Recognition of a Charged and Aromatic Helical Surface by a Small Helical Protein

The target was a DUF934 domain-containing protein from Burkholderiales. The site considered here joins helical residues to neighboring loops, and it poses a mixed chemical problem. Several arginines offer positive charge, aspartates offer negative charge, and tyrosines and leucines provide aromatic and greasy surface between them. A partner must bury nonpolar side chains against the latter without leaving the charged groups poorly matched. The binder was an 81-residue minibinder that met this surface through its first and third helices. All the structures described here, and every effect on binding reported for them, were computed by a prediction model; none was measured at the bench.

Target sequence: MPEASHPDHLIRAGRLQADDARLFTPEADGPADQTPPDEPGWLVTLATWKAAAATLRARRHPVGVQLPPDARLDELTGPDGELDRAALSFIAIEFPVYTDGRGYSLAQLLRRRYGWDGELRAVGDVMIDTIHYQARVGFDSFLVKPGHDPQRALAAFRTFSVHYQHTYPAPLAA
Starting binder sequence: GRRLTLDEVREILKEAYERLLDDISRYRGDSEELERKARDVYEFILDNIGDDEDARDLLETFKLWVDFVSRRELGIDFFAQ

This is the structural model for those sequences.
Amino acid sequence: MPEASHPDHLIRAGRLQADDARLFTPEADGPADQTPPDEPGWLVTLATWKAAAATLRARRHPVGVQLPPDARLDELTGPDGELDRAALSFIAIEFPVYTDGRGYSLAQLLRRRYGWDGELRAVGDVMIDTIHYQARVGFDSFLVKPGHDPQRALAAFRTFSVHYQHTYPAPLAA
Amino acid sequence: GRRLTLDEVREILKEAYERLLDDISRYRGDSEELERKARDVYEFILDNIGDDEDARDLLETFKLWVDFVSRRELGIDFFAQ
Repeated sequence: MPEASHPDHLIRAGRLQADDARLFTPEADGPADQTPPDEPGWLVTLATWKAAAATLRARRHPVGVQLPPDARLDELTGPDGELDRAALSFIAIEFPVYTDGRGYSLAQLLRRRYGWDGELRAVGDVMIDTIHYQARVGFDSFLVKPGHDPQRALAAFRTFSVHYQHTYPAPLAA
Repeated sequence: GRRLTLDEVREILKEAYERLLDDISRYRGDSEELERKARDVYEFILDNIGDDEDARDLLETFKLWVDFVSRRELGIDFFAQ
């Protein structure tokens, strides 16, 4: 089992819940293709996914993959150029600072071009102000940064999501 | 005319995100230059993508991000019109 335990800072499915994912950190002087135990709840970096994809795809329990903001999505796809929905429990995108916009493009591509229909999680510098904008590009879970009030973030997210549909209609295709 | 490919749009936007983020972090009072840079990127891509829906979605995502950072960091509504 992952050892990760957080206060209830994960917004998912409209509720606050504990973050039960644990980020795997390979030993620095070990092989690059190290993987976590075959148990639920593991999150790996894109670098680990690249180095160990065959092993990770063969697991009984899928892993989450955390993407840096400069990720190349072709490093996440399999030999057929598609995302392996069975091997991926969720995709997380790291926001190193809340003003970094690169993760927005990754989310849009994952949803629209790659057809990812699973959980897409914003992690890192995530807070009340970012969540509305992140949701619009396809994020559907949000790990609120420590030091920010997750209940206020959830309340604002719920309020804005309802009013956003009435204030900012979906753009039409050109 | 030649249209931008999706990969070219991605590279232009990656550069724009990085440059605008850096400019905003060092901003010292002339928001009109920052607004012009963002608008120039937006309009250049818009004029050169035709009806490519994926590229248009990426461009609208960039506009959304610009709206976020301009309001939160500068107190200004870029693209307000």

Each mutant below carried one replacement, made in the current lead, and was compared with that lead.

1. It was T61V that was evaluated first, and the resulting binder was predicted to be a tighter binder of the target than the starting design. Position 61 lies on the binder's third helix, where Thr61 had rested against the target's Tyr104 and Val137. Val61 kept both contacts and added one with the target's Gln108. Nearby, the binder's Asp54 gained contact with the target's Arg113, while its Leu58 lost contact with Gln108. Valine is close to threonine in size but lacks the hydroxyl group, so a less polar side chain probably suited this partly greasy spot better. T61V was carried forward.

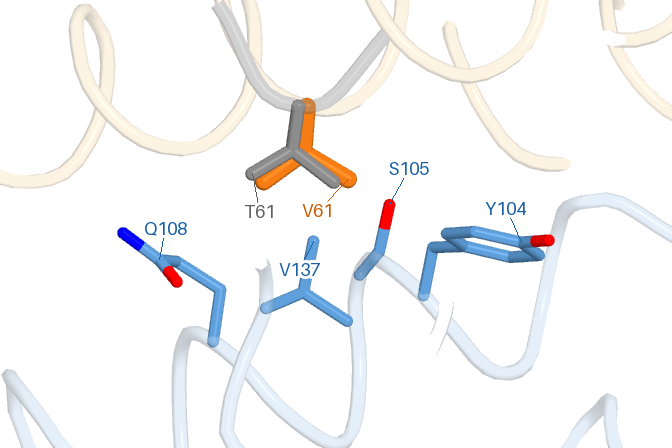
The T61V replacement, with the old side chain in gray, the new one in orange and the target's Tyr104, Ser105, Gln108 and Val137 in blue. Only one of the repeated predictions is pictured each time, with dashes for its possible hydrogen bonds; only those that persist from model to model count as bonds in the text.

2. Under K14D, binding to the target was predicted to be far better. Lys14, on the binder's first helix, had made only marginal contact with the target's Asp70 and Arg102. Asp14 settled against Arg102, although no salt bridge was modelled. The binder's Arg10 also shifted its contact from the target's Leu109 to Leu106. The likely reason is charge: lysine and arginine repel each other, whereas aspartate is attracted to arginine. K14D joined T61V in the current lead.

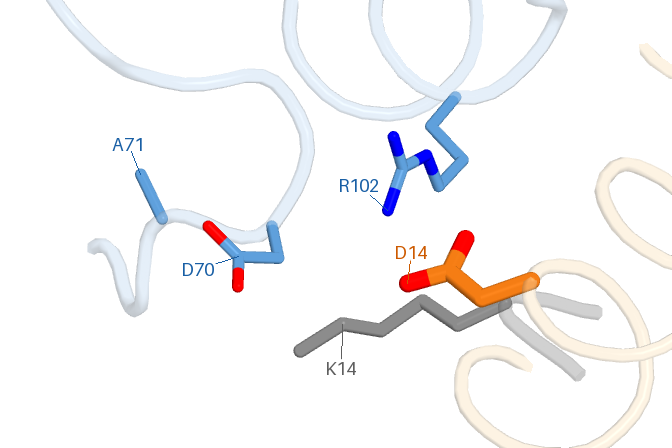
The K14D replacement beside the target's Asp70, Ala71 and Arg102.

3. Engagement of the target by the D57I variant was predicted to wane. Asp57, on the binder's third helix, had touched the target's Gln108 and formed a salt bridge with its Arg112. Ile57 lay against both residues but could not keep the salt bridge, and the binder's Val61 lost its contact with the target's Val137. The loss of a charge partner for Arg112 probably outweighed the added nonpolar surface. The lead kept Asp57.

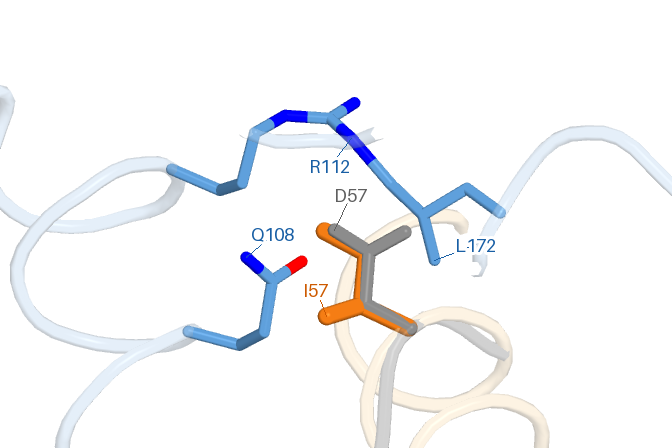
The D57I replacement, shown with the target's Gln108, Arg112 and Leu172.

4. It seemed from the prediction that the S25Q variant would bind the target about as strongly as the current lead. Residue 25 is on the binder's first helix, and neither Ser25 nor Gln25 held a steady contact with the target. A longer polar side chain that still met nothing on the target would be expected to change little. Ser25 was retained.

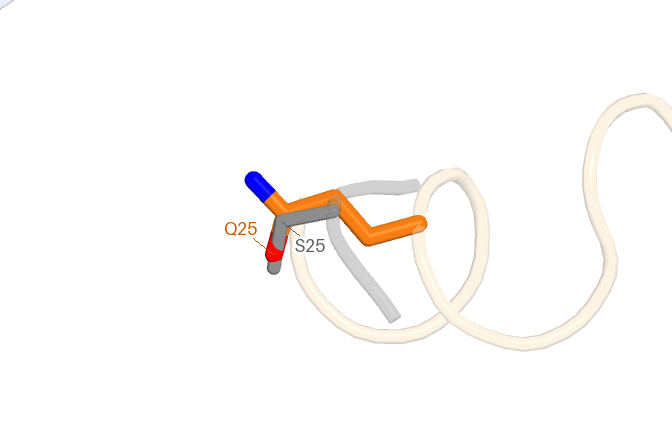
The S25Q replacement, with the old binder laid onto the new pose and no target residue close enough to be drawn.

5. In the L21S variant, the bond with the target was predicted to be about as strong as in the current lead. Leu21, on the binder's first helix, had rested against the target's Thr99. Ser21 exchanged that nonpolar contact for a hydrogen bond to the same residue, and the binder's Trp65 gained contact with Thr99. The new polar interaction may have offset the loss of greasy surface. The lead was unchanged.

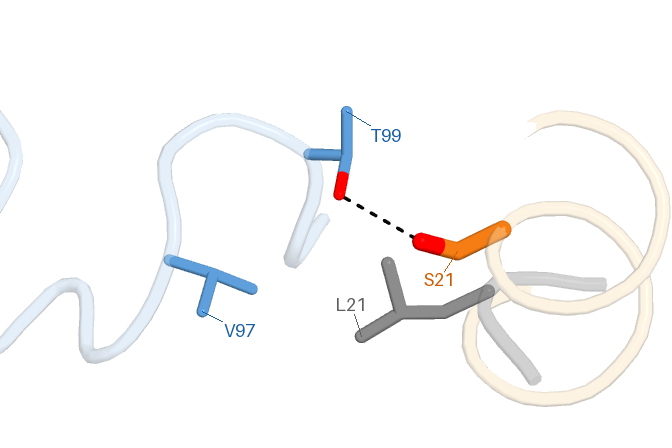
The L21S replacement near the target's Val97 and Thr99.

6. In simulations of the complex with the target, the R10Q variant was predicted to bind about as favorably as the current lead. Arg10, on the binder's first helix, had formed a hydrogen bond to the backbone of the target's Ala71 and lain against its Leu106. Gln10 made only glancing contact with Ala71, Leu106 and Leu109. The weaker contacts would suggest a loss, yet none was predicted, and the contacts do not explain why. Arg10 stayed in the lead.

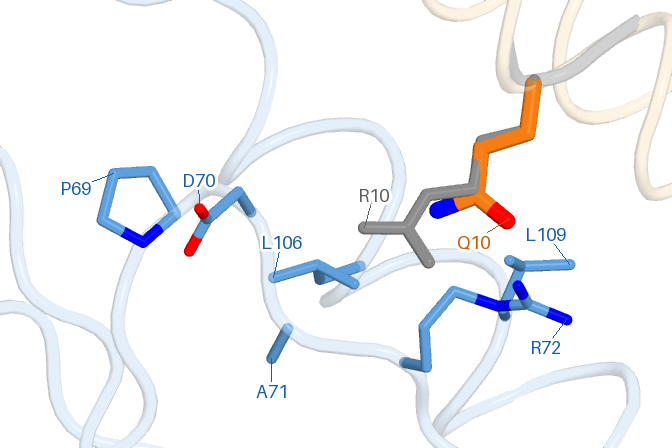
The R10Q replacement and the surrounding target residues Pro69, Asp70, Ala71, Arg72, Leu106 and Leu109.

7. It was E18V that was evaluated next, and the resulting binder was predicted to be about as tight a binder of the target as the current lead. Glu18, on the binder's first helix, had formed a salt bridge with the target's Arg102 in the starting design, but it held no steady contact in the lead. Val18 merely brushed Arg102. With so little contact before or after, a small effect was to be expected. Glu18 was kept.

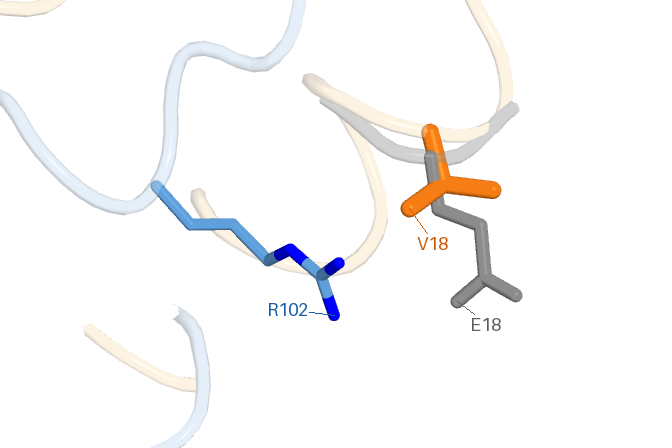
The E18V replacement facing the target's Arg102.

8. Under Y17E, binding to the target was predicted to be essentially unaffected. Tyr17, on the binder's first helix, had lain against the target's Gly101 and Arg102 and formed a hydrogen bond to its Ser105. Glu17 retained only the contact with Gly101. Elsewhere, the binder's Arg10, Val61 and Glu73 lost contacts with the target's Leu106, Val137 and Thr99, respectively. So many losses without a predicted penalty are not explained by the contacts. The lead kept Tyr17.

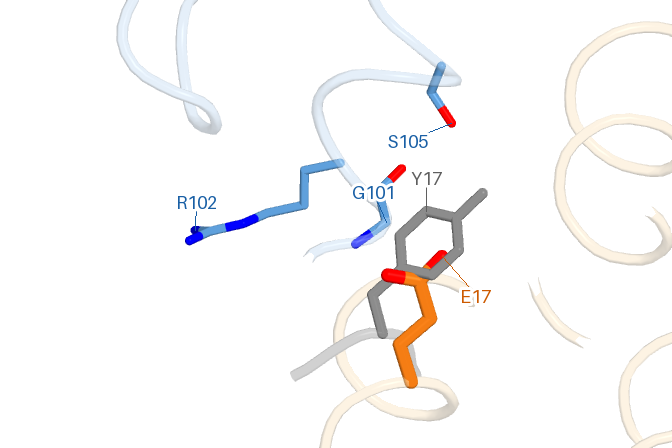
The Y17E replacement with the target's Gly101, Arg102 and Ser105.

9. Engagement of the target by the L58A variant was predicted to wane severely. Leu58, on the binder's third helix, had rested against the target's Ser105 and Leu109. Ala58 lost both contacts and only grazed Gln108. The binder's Asp14 also lost its contact with the target's Arg102, and its Arg10 moved from Ala71 and Leu106 to Leu109. New polar contacts appeared, from the binder's Asp7 to the target's Arg113 and from Asp57 to Gln108, but they evidently did not compensate in the prediction. Alanine was probably too small to fill the space that leucine had occupied. Leu58 was retained.

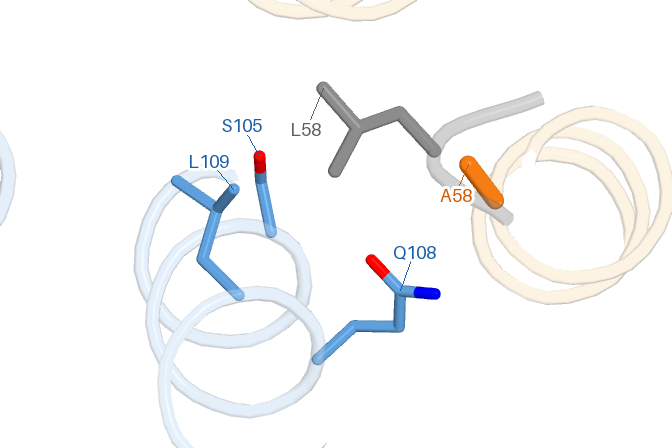
The L58A replacement against the target's Ser105, Gln108 and Leu109.

10. It seemed from the prediction that the L64V variant would bind the target about as strongly as the current lead. Leu64, on the binder's third helix, had touched the target's Tyr133 and Arg136. Val64 kept these contacts and added Tyr104 and Val137. Meanwhile, the binder's Asp67 gave up its hydrogen bond to Tyr133 and formed a salt bridge with Arg136. Both side chains are nonpolar, which may be why the exchange was tolerated. Leu64 remained in the lead.

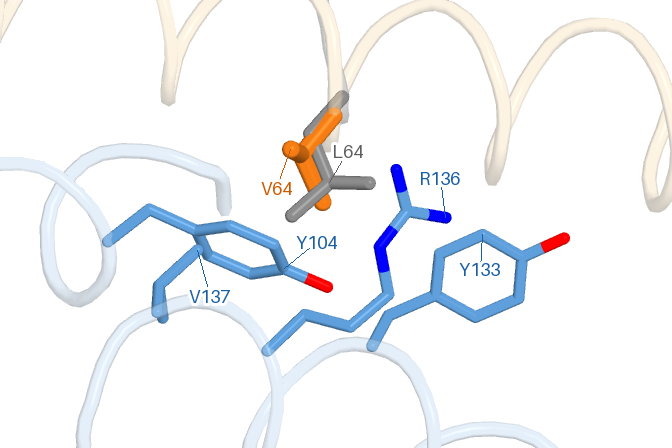
The L64V replacement among the target's Tyr104, Tyr133, Arg136 and Val137.

11. In the D54E variant, the bond with the target was predicted to be about as strong as in the current lead. Asp54, on the binder's third helix, had contacted the target's Arg113 and formed a salt bridge with it. Glu54 preserved both interactions, and the binder's Leu58 gained contact with the target's Gln108. Keeping the negative charge probably accounts for the similar result. The lead was not altered.

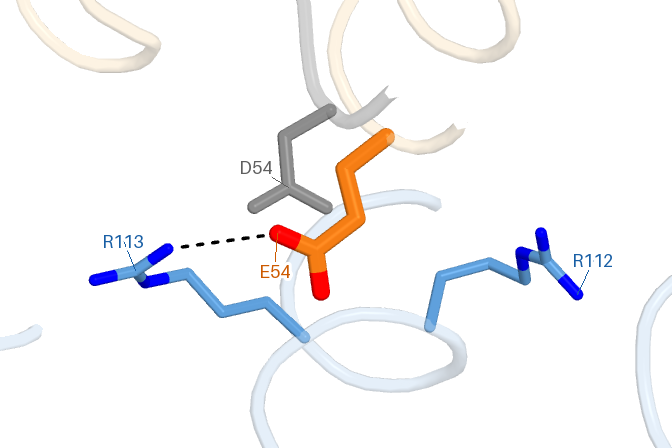
The D54E replacement near the target's Arg112 and Arg113.

12. In simulations of the complex with the target, the R72L variant was predicted to bind about as favorably as the current lead. Arg72, on the binder's third helix, had lain against the target's Tyr98 and Asp129 and formed a salt bridge with Asp129. Leu72 touched the same two residues but lost the salt bridge. The retained contact may have been enough to sustain the predicted binding. The lead kept its arginine.

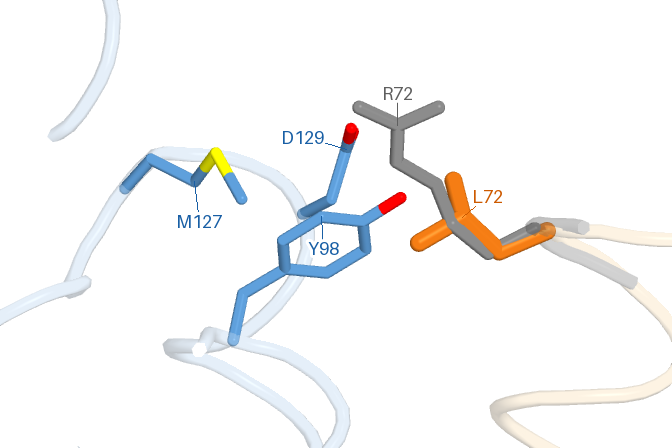
The R72L replacement beside the target's Tyr98, Met127 and Asp129.

13. It was F68Y that was evaluated here, and the resulting binder was predicted to be about as tight a binder of the target as the current lead. Phe68, on the binder's third helix, had rested against the target's Tyr98, Asp129, Thr130 and Tyr133. Tyr68 lost contact with Tyr98, kept the other three and gained a hydrogen bond to Asp129. Both residues are aromatic, so much of the original character was probably preserved. Phe68 was retained.

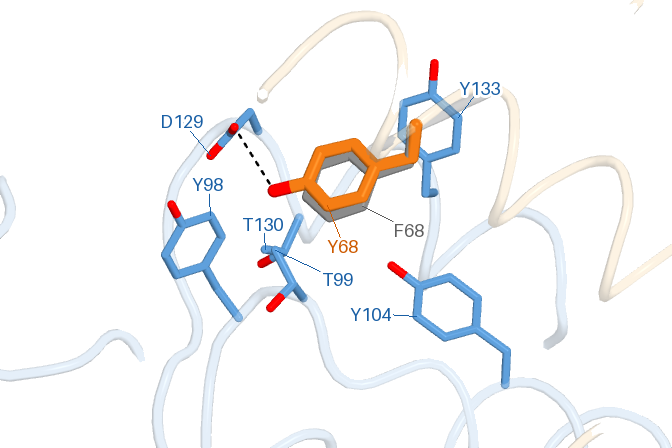
The F68Y replacement surrounded by the target's Tyr98, Thr99, Tyr104, Asp129, Thr130 and Tyr133.

14. Under D54F, binding to the target was predicted to be essentially unaffected. The salt bridge between the binder's Asp54 and the target's Arg113 disappeared, but Phe54 lay against both Arg112 and Arg113. The binder's Leu6 lost its contact with Arg113. Broader contact from the large aromatic ring may have made up for the missing charge. Asp54 stayed in the lead.

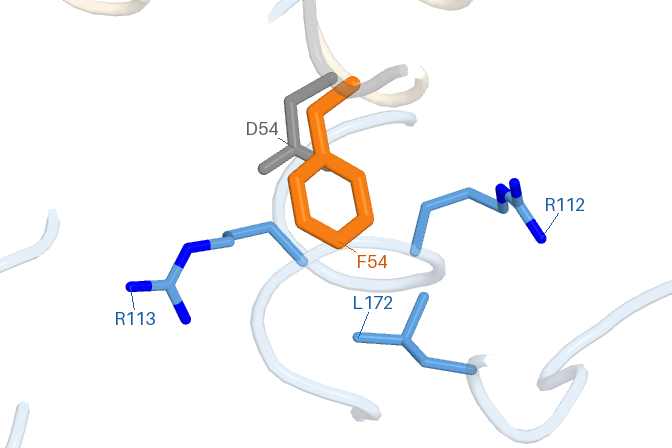
The D54F replacement with the target's Arg112, Arg113 and Leu172.

15. Engagement of the target by the E73R variant was predicted to persist largely unchanged. Glu73, on the binder's third helix, had formed a hydrogen bond to the target's Tyr98 and touched both Tyr98 and Thr99. Arg73 kept only the contact with Thr99. The contacts do not show what offset the loss at Tyr98, even though the side chain's charge had been reversed. The lead retained Glu73.

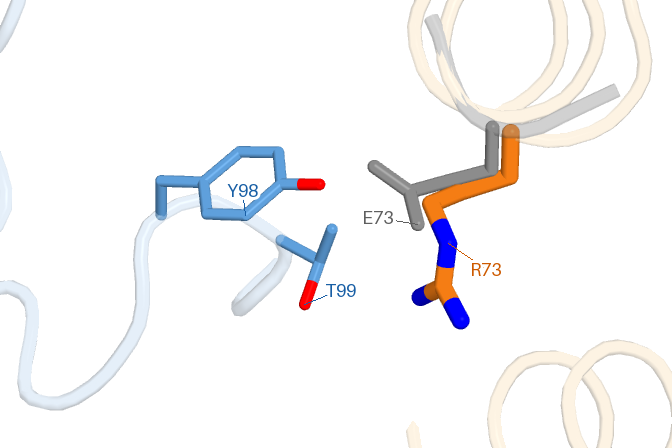
The E73R replacement close to the target's Tyr98 and Thr99.

16. It seemed from the prediction that the L21N variant would bind the target about as strongly as the current lead. Leu21 had rested against the target's Thr99; Asn21 kept that contact and added a hydrogen bond to it. As with serine at this position, polar contact with Thr99 may have replaced what the nonpolar side chain supplied. Leu21 was kept.

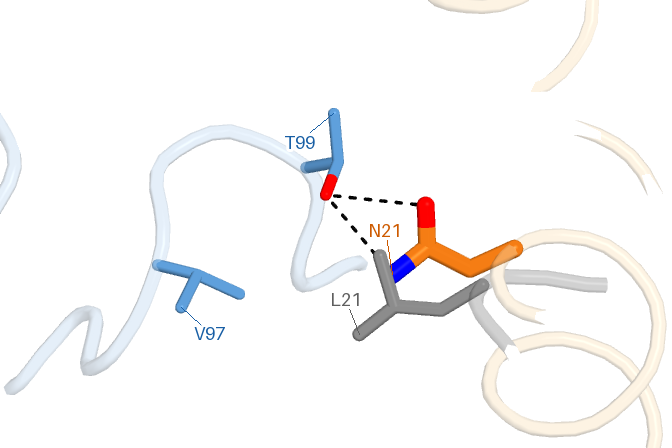
The L21N replacement alongside the target's Val97 and Thr99.

The best design overall was therefore the mutant that combined T61V and K14D, and it was predicted to bind far better than the starting design.

Final binder sequence: GRRLTLDEVREILDEAYERLLDDISRYRGDSEELERKARDVYEFILDNIGDDEDARDLLEVFKLWVDFVSRRELGIDFFAQ

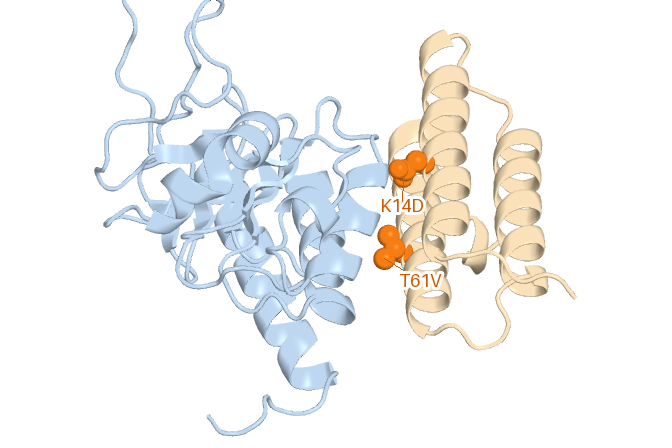
The whole final complex, with the target in pale blue, the binder in pale orange and the side chains at positions 14 and 61 as orange spheres.

What this target wants from a binder

The predictions favor a nonpolar core on the binder's third helix. Position 58 needs a side chain with the bulk of leucine near the target's Ser105 and Leu109; cutting it back to alanine brought a large predicted loss. Position 61 favored valine over threonine beside Tyr104, Gln108 and Val137.

Charge should be matched where it appeared to count. Aspartate was strongly favored over lysine at position 14, near Arg102, and aspartate was favored over isoleucine at position 57, where it paired with Arg112. Not every salt bridge carried the same weight, however: those from position 54 to Arg113 and from position 72 to Asp129 could be lost without a clear predicted penalty.

Positions 10, 17, 18, 21, 25, 54, 64, 68, 72 and 73 tolerated the replacements tried, which does not mean they would tolerate any other. Leu6, Trp65, Asp67 and Val69 also touched the target but were never replaced, so their importance remains open. The main things to avoid are a positive charge at position 14, a small side chain at position 58 and the loss of the acidic group at position 57.